# Reading a nanobody interface on acylphosphatase, mutation by mutation

The target is a bacterial acylphosphatase, a small enzyme that hydrolyses acyl phosphates. The site combines a helical surface with the loop that follows one of the helices.

Target sequence: MADREAHVIVSGRVQGVWFRASTKEAADRVGARGWVRNLPDGRVEALIQGSEEQVRAVIDFMKVGPPGARVEDIQVVWKEPDQVYDSFSITYA

Starting nanobody: EVQLVESGGGLVQTGDSLRLSCAASGSLSSDYVMAWFRQAPGKQRELVARVDSEDIAYYADFAKVRFTISRDTAKQTVYLQMSSLRPEDTAVYYCAVAQGAFLYWGQGTQVTVSS

The predicted pose of the binder on its target:
Amino acid sequence: MADREAHVIVSGRVQGVWFRASTKEAADRVGARGWVRNLPDGRVEALIQGSEEQVRAVIDFMKVGPPGARVEDIQVVWKEPDQVYDSFSITYA
Amino acid sequence: EVQLVESGGGLVQTGDSLRLSCAASGSLSSDYVMAWFRQAPGKQRELVARVDSEDIAYYADFAKVRFTISRDTAKQTVYLQMSSLRPEDTAVYYCAVAQGAFLYWGQGTQVTVSS
Repeated sequence: MADREAHVIVSGRVQGVWFRASTKEAADRVGARGWVRNLPDGRVEALIQGSEEQVRAVIDFMKVGPPGARVEDIQVVWKEPDQVYDSFSITYA
Repeated sequence: EVQLVESGGGLVQTGDSLRLSCAASGSLSSDYVMAWFRQAPGKQRELVARVDSEDIAYYADFAKVRFTISRDTAKQTVYLQMSSLRPEDTAVYYCAVAQGAFLYWGQGTQVTVSS
């Protein structure tokens, strides 16, 4: 399977609104791997691995966000995977 | 289970306006987000706009001036008013609803803008 990887940063009202937990649930549902974390500046950062369809499904969720969130900006950078993740985890900066 | 049906697409000319509608059937909680995405041929699906349960809207940069998202809670319907349409707006427009971590999709409606 050809893995794709995306580095994603979302800005706005994205911390304290279940964003990381919801992103993990969305990733687990489609079988994507990687991690999501809060940044000290109030943004949320994720690294998402999987098939192109899996990665895009998680990115599409993050563009909308859970109901309590207000996503004001999203930055997506696609790149080649340099390590392989077995699961999708919430991590800490 | 939530099902989404888009309508209002069609063939129009540069400069025209269109209003897209998306009706949700089934039960939605009081706290959901509705959104419009679009996908042009050969391109990735991109967010156009979203509106939350407090009627706060967010727009992609290309949509900020020319498009307006709104919703009618009583009808469980979201709208996208598109003005000053350009050929680059040609795409399949998809309705989406986020409820919790579940993102539901409609089948899409084609918008074609001729020069």

Residues are numbered sequentially along each chain, without an antibody numbering scheme. The target's helices supply E25, A26, R29, R56, D60, F61, K63 and V64, and the loop runs from G65 to V71. All structures and binding effects here are model predictions, and none is an experimental finding.

Each step mutates the reference, meaning the best nanobody so far.

## Step 1

Q: With D to Y at position 52 and Y to V at position 58, both in CDR2, does the variant hold onto the target as well as before?

A: Just about as well, the model predicts, so the reference stays. D52 has no steady contact, whereas Y52 hydrogen-bonds to the backbone of target V64 and V71. V58 gives up the tyrosine's packing and its hydrogen bond to target E72. Gain and loss may cancel.

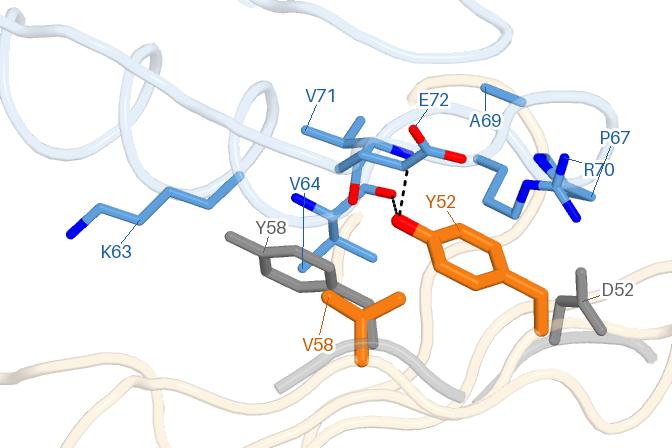
D to Y at 52 and Y to V at 58 near target V64, V71 and E72, with old side chains gray, new ones orange and target residues blue. Here and below, any dashes link polar atoms that lie close in one sampled model; the discussion ignores those that don't recur across predictions.

## Step 2

Q: Does R to I at position 50, in CDR2, improve recognition of the target?

A: No, predicted recognition worsens sharply, and the model cannot place the variant reliably. R50 hydrogen-bonds to the backbone of target V64 and A69. Isoleucine has no side-chain donor, which probably costs the binder an anchor.

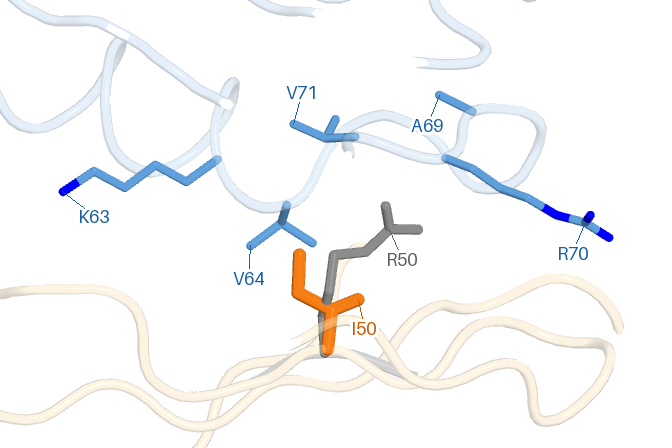
R to I at 50, overlaid on the reference pose near target V64 and A69.

## Step 3

Q: Does binding survive A to Y at position 35, in CDR1, intact?

A: No, it is predicted to weaken greatly, with no dependable pose. A35 only grazes target V64, but a light contact need not mean spare room. An aromatic ring probably does not fit.

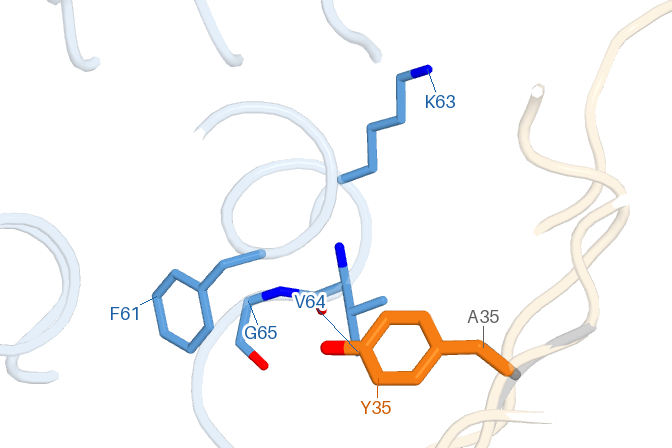
A to Y at 35, overlaid on the reference pose near target F61 and V64.

## Step 4

Q: With Y to S at position 58, is binding tightened or loosened?

A: Tightened, by the look of the prediction, and this variant becomes the reference. Y58 lies against target V71 and E72 and hydrogen-bonds to the latter's backbone, while S58 merely brushes target R70. These contacts do not explain the gain.

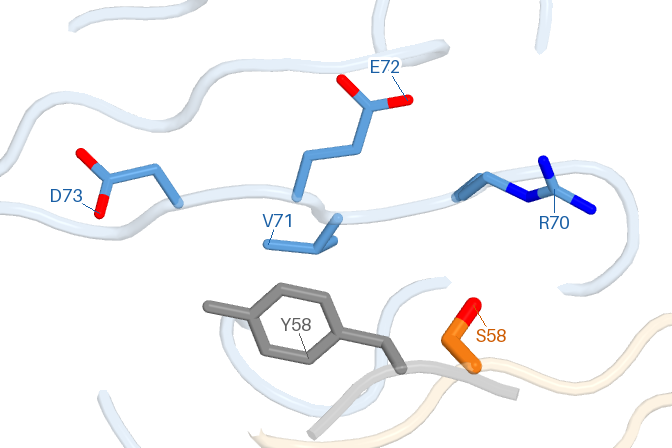
Y to S at 58 beside target R70, V71 and E72.

## Step 5

Q: With F to E at position 102, in CDR3, does the variant keep its hold?

A: Yes, the predicted hold is about the same, and the reference stays. F102 rests on target R29, and E102 keeps that contact while adding a salt bridge. The cost of pulling water off both charges may offset their attraction.

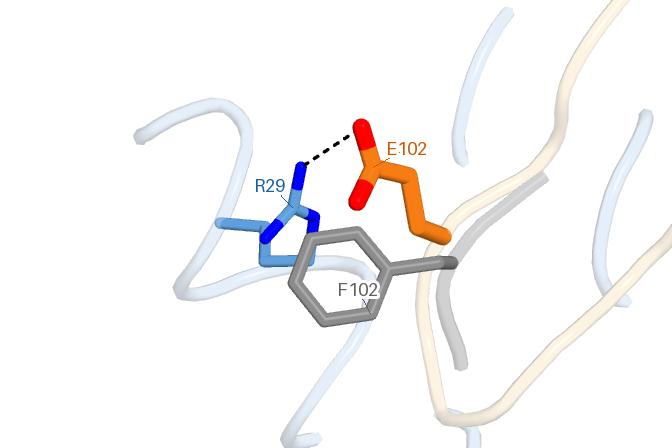
F to E at 102 beside target R29.

## Step 6

Q: Does R to V at position 50 confer better recognition?

A: No, computed recognition is far worse, and the binder's placement becomes uncertain. In this reference, R50 hydrogen-bonds to the backbone of target V64, P66 and A69. Valine offers neither the reach nor the donors to do so.

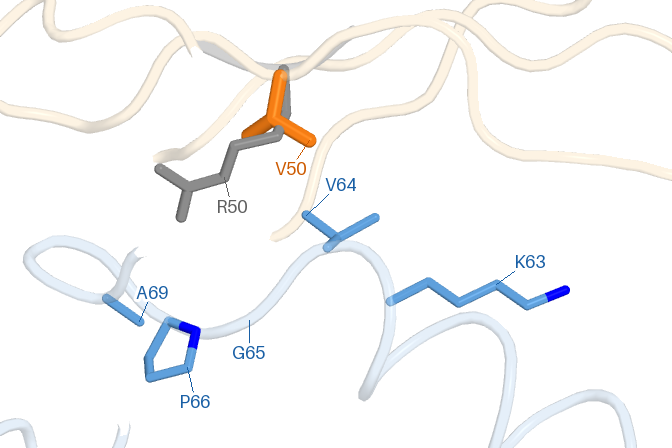
R to V at 50, overlaid on the reference pose near target V64, P66 and A69.

## Step 7

Q: Does binding survive A to K at position 35 together with S to A at position 58?

A: No, modelled binding falls steeply, leaving no trustworthy pose. A35 and S58 only skim target V64 and R70, respectively. Step 3 makes crowding at position 35 the likelier cause, though neither mutation is isolated.

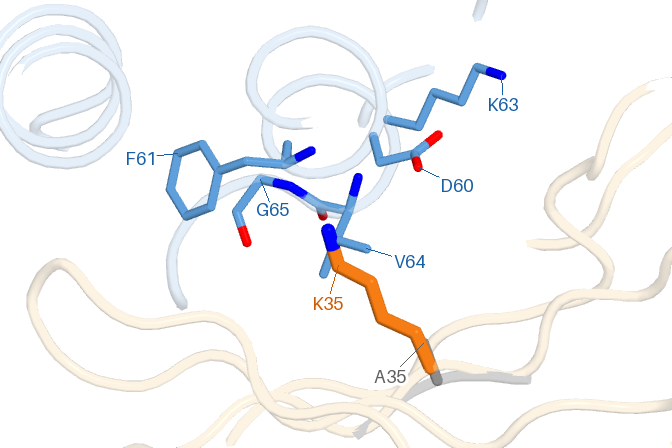
A to K at 35, overlaid on the reference pose near target D60, F61 and V64.

## Step 8

Q: With A to N at position 101, in CDR3, is binding tightened or loosened?

A: Much loosened, the prediction suggests, with no convincing pose. A101 nestles against target E25, A26 and F61. That spot seems to suit a methyl group better than a larger, polar amide.

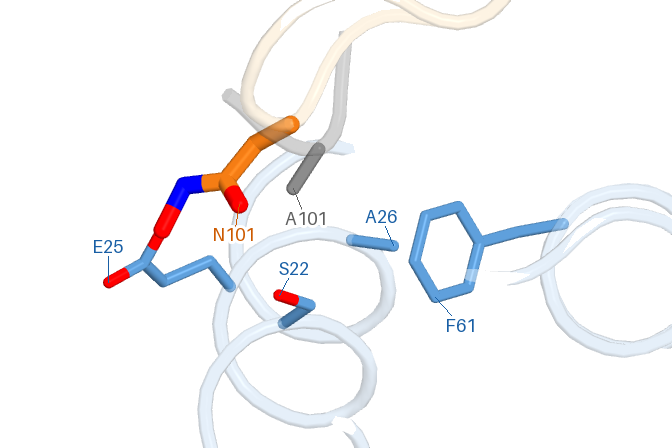
A to N at 101 among target E25, A26 and F61.

## Step 9

Q: With R to M at position 50 and L to V at position 103, in CDR3, does the variant hold on as well?

A: No, it is expected to hold far less well, and no reliable pose emerges. Methionine is long but cannot replace arginine's hydrogen bonds to the target backbone. Valine also shortens the side chain that meets target D60, so both mutations may contribute.

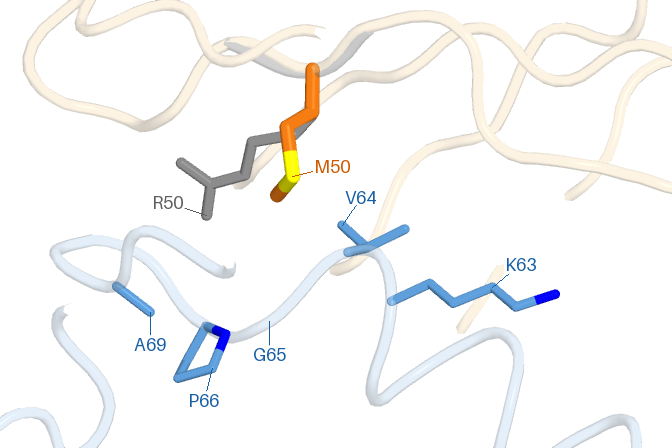
R to M at 50, overlaid on the reference pose near target V64, P66 and A69.

## Step 10

Q: Does F to S at position 102 improve recognition?

A: No, predicted recognition is essentially unaffected, and the reference stays. Serine trades the ring's packing on target R29 for a hydrogen bond to it. That arginine apparently accepts aromatic, acidic and small polar partners alike.

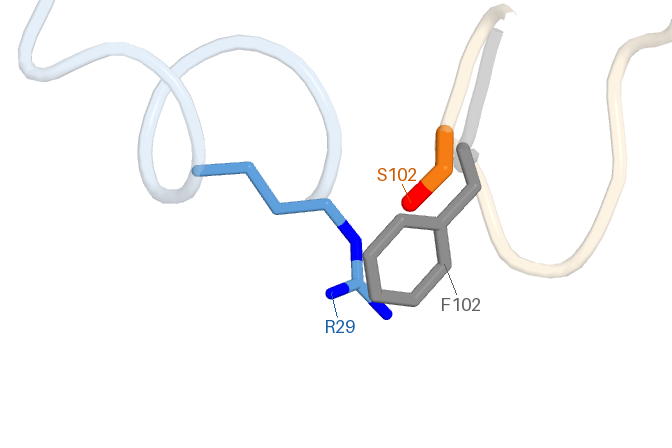
F to S at 102 beside target R29.

## Step 11

Q: Does binding survive Y to S at position 32, in CDR1, along with L to V at position 103?

A: No, it weakens in the model. The light touch of Y32 on target P67 disappears, as does the packing of binder D31 there. Position 103 shifts from target D60 to F61. Either change could be responsible.

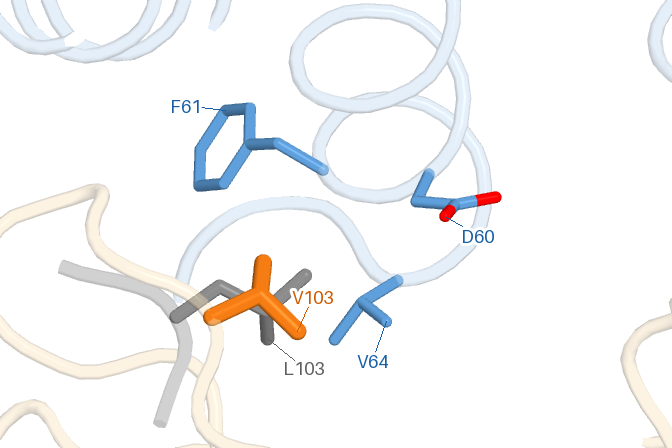
L to V at 103 near target D60, F61 and V64.

## Step 12

Q: With G to K at position 100, in CDR3, is binding tightened or loosened?

A: Tightened, according to the prediction, and this variant is the new reference. G100 hardly meets target E25 and R29, whereas K100 hydrogen-bonds to R29 through its own backbone. Replacing flexible glycine may steady CDR3, and no salt bridge from the lysine appears.

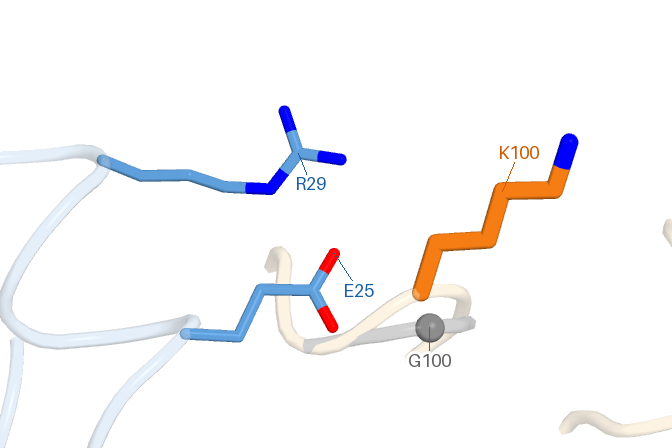
G to K at 100 near target E25 and R29.

## Step 13

Q: With D to Y at position 31, in CDR1, and D to S at position 52, does the variant hold on as well?

A: Yes, and even better by prediction, so both mutations join the reference. Y31 touches target P67 more lightly than D31 does. Position 52 still packs on P67, but its hydrogen bond moves from the backbone of target G68 to that of P67. Binder E54 and I56 gain contacts with target P67 and R70, respectively, while K100 loses its hydrogen bond. CDR2 may sit better, but neither mutation can claim the credit alone.

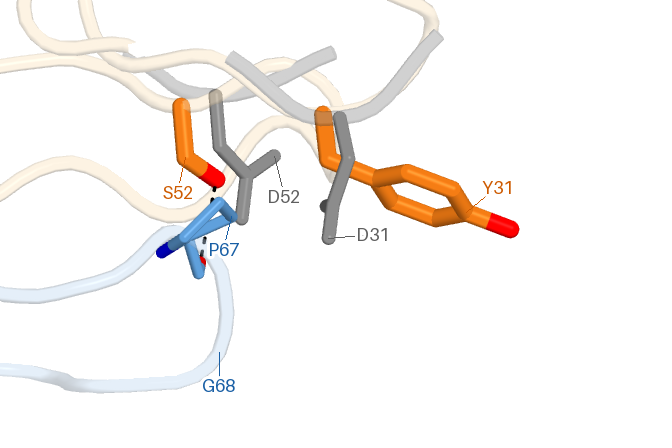
D to Y at 31 and D to S at 52 beside target P67 and G68.

## Step 14

Q: Does R to F at position 50, with F to W at position 102, improve recognition?

A: No, modelled recognition is much worse. F50 leans on target V64 without arginine's hydrogen bonds, and binder V33 and S52 lose target P67. W102 spreads from target R29 onto V30 and A57. Earlier steps point to the missing arginine as the likelier cause.

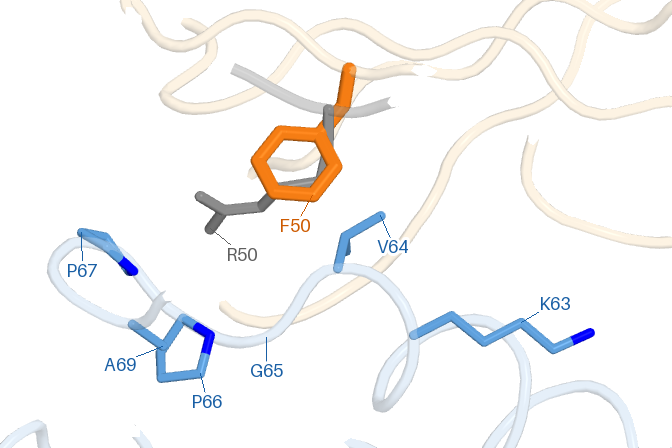
R to F at 50 near target V64, P66 and A69.

## Step 15

Q: Does binding survive S to R at position 52 intact?

A: No, it is predicted to weaken severely. R52 keeps serine's packing and hydrogen bond at target P67, yet binder E54 and I56 lose target P67 and G68, and framework Q44 loses its hydrogen bond to target R56. A second arginine so near binder R50 may shift the whole pose.

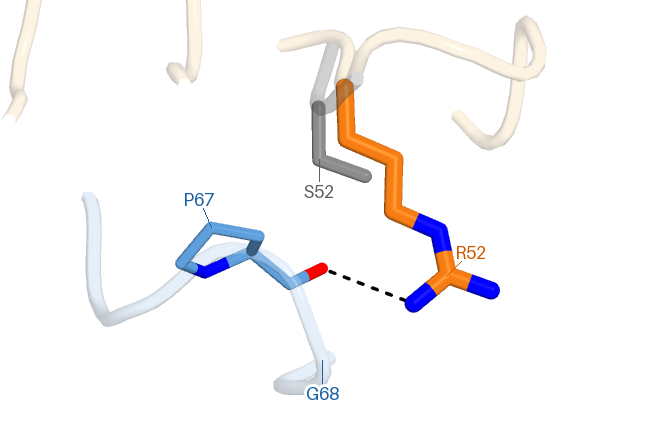
S to R at 52 beside target P67 and G68.

## Step 16

Q: With Y to H at position 31 and R to H at position 50, is binding tightened or loosened?

A: Greatly loosened, the model suggests, and the pose is left in doubt. Y31 only grazes target P67, so suspicion falls on position 50. Histidine can donate hydrogen bonds but probably cannot span the target backbone as arginine does.

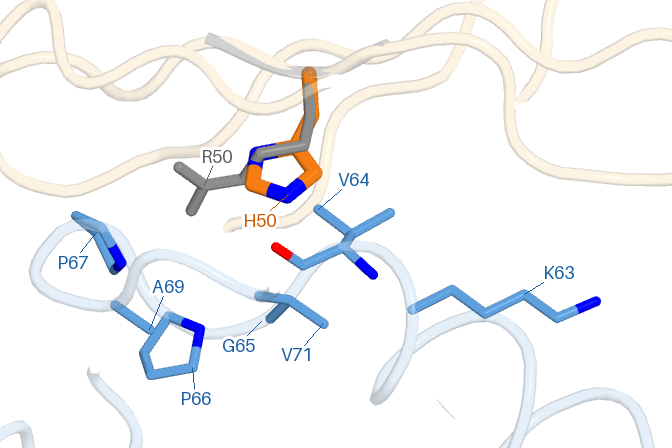
R to H at 50, overlaid on the reference pose near target V64, P66 and A69.

## Step 17

Q: With V to I at position 33, in CDR1, and F to G at position 102, does the variant keep its hold?

A: No, its computed hold is far weaker. I33 meets the same target V64, P66 and P67 as valine, while G102 nearly abandons target R29. Binder E54 and I56 lose their packing on the target loop. Extra bulk at 33 or a floppier CDR3 could each be the cause.

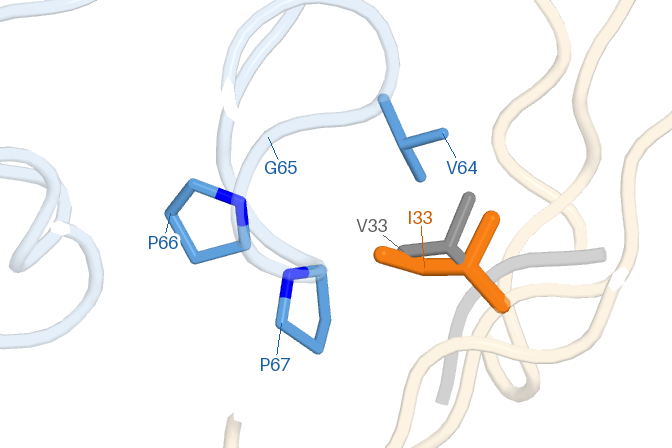
V to I at 33 against target V64, P66 and P67.

## Step 18

Q: Does L to V at position 103, on its own, improve recognition?

A: No, predicted recognition worsens. The side chain again moves from target D60 to F61, and framework F37 swaps target D60 for K63. Leucine's reach seems to suit this helix, and its loss may account for step 11 too.

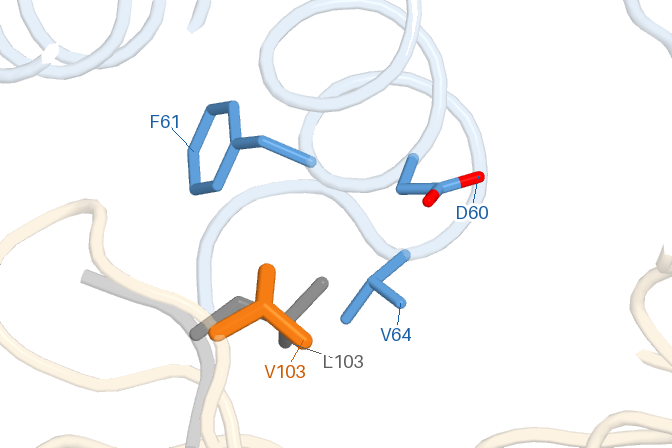
L to V at 103 near target D60 and F61.

## Step 19

Q: Does binding survive S to K at position 53 and I to W at position 56, both in CDR2?

A: No, expected binding drops sharply. K53 loses serine's faint contact with target P67. W56 keeps target R70 but trades G68 for R13, while binder V33 and S52 come off P67. The larger side chains may displace CDR2, though their effects cannot be separated.

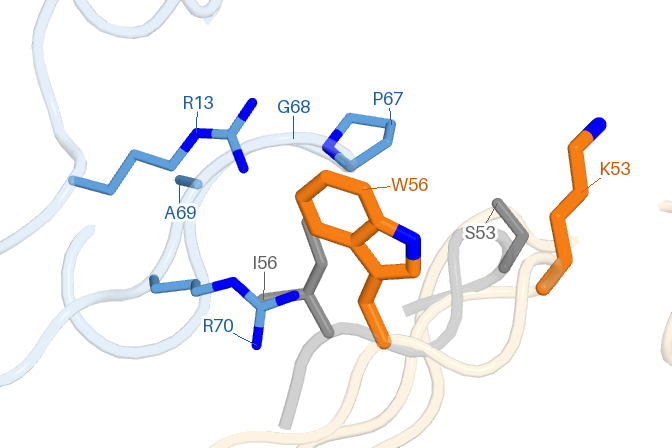
S to K at 53 and I to W at 56 near target R13, P67, G68 and R70.

## What this target wants

The best design comes from step 13 and carries Y31, S52, S58 and K100. It is predicted to bind far better than the start, with a confidently modelled interface.

Final nanobody: EVQLVESGGGLVQTGDSLRLSCAASGSLSSYYVMAWFRQAPGKQRELVARVSSEDIASYADFAKVRFTISRDTAKQTVYLQMSSLRPEDTAVYYCAVAQKAFLYWGQGTQVTVSS

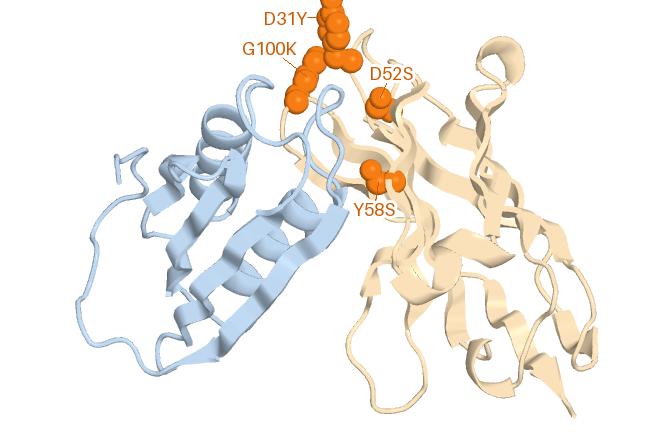
The whole final complex, with the target pale blue, the binder pale orange and the side chains that differ from the start as orange spheres.

Above all, the predictions favor arginine at binder position 50, hydrogen-bonding to the backbone of target V64, P66 and A69. Every variant lacking it fares far worse. Around it, they favor compact side chains on the target loop: V33 and S52 at P67, I56 at G68 and R70, and S58, which in the final model hydrogen-bonds to the backbone of V71.

On the helices, the predictions favor a tiny A101 against target E25, A26 and F61, leucine over valine at 103, and lysine over glycine at 100. Position 102 accepts F, E or S opposite target R29. Binder framework residues F37, Q44, R45, L47 and W105 cover target R56, D60, K63 and V64, including a salt bridge from R45 to D60, though no step mutates them.

The predictions argue against bulk at binder positions 35 and 101, arginine at 52, and the paired changes tried at 33 with 102 and at 53 with 56. An added contact alone is no promise of better predicted binding.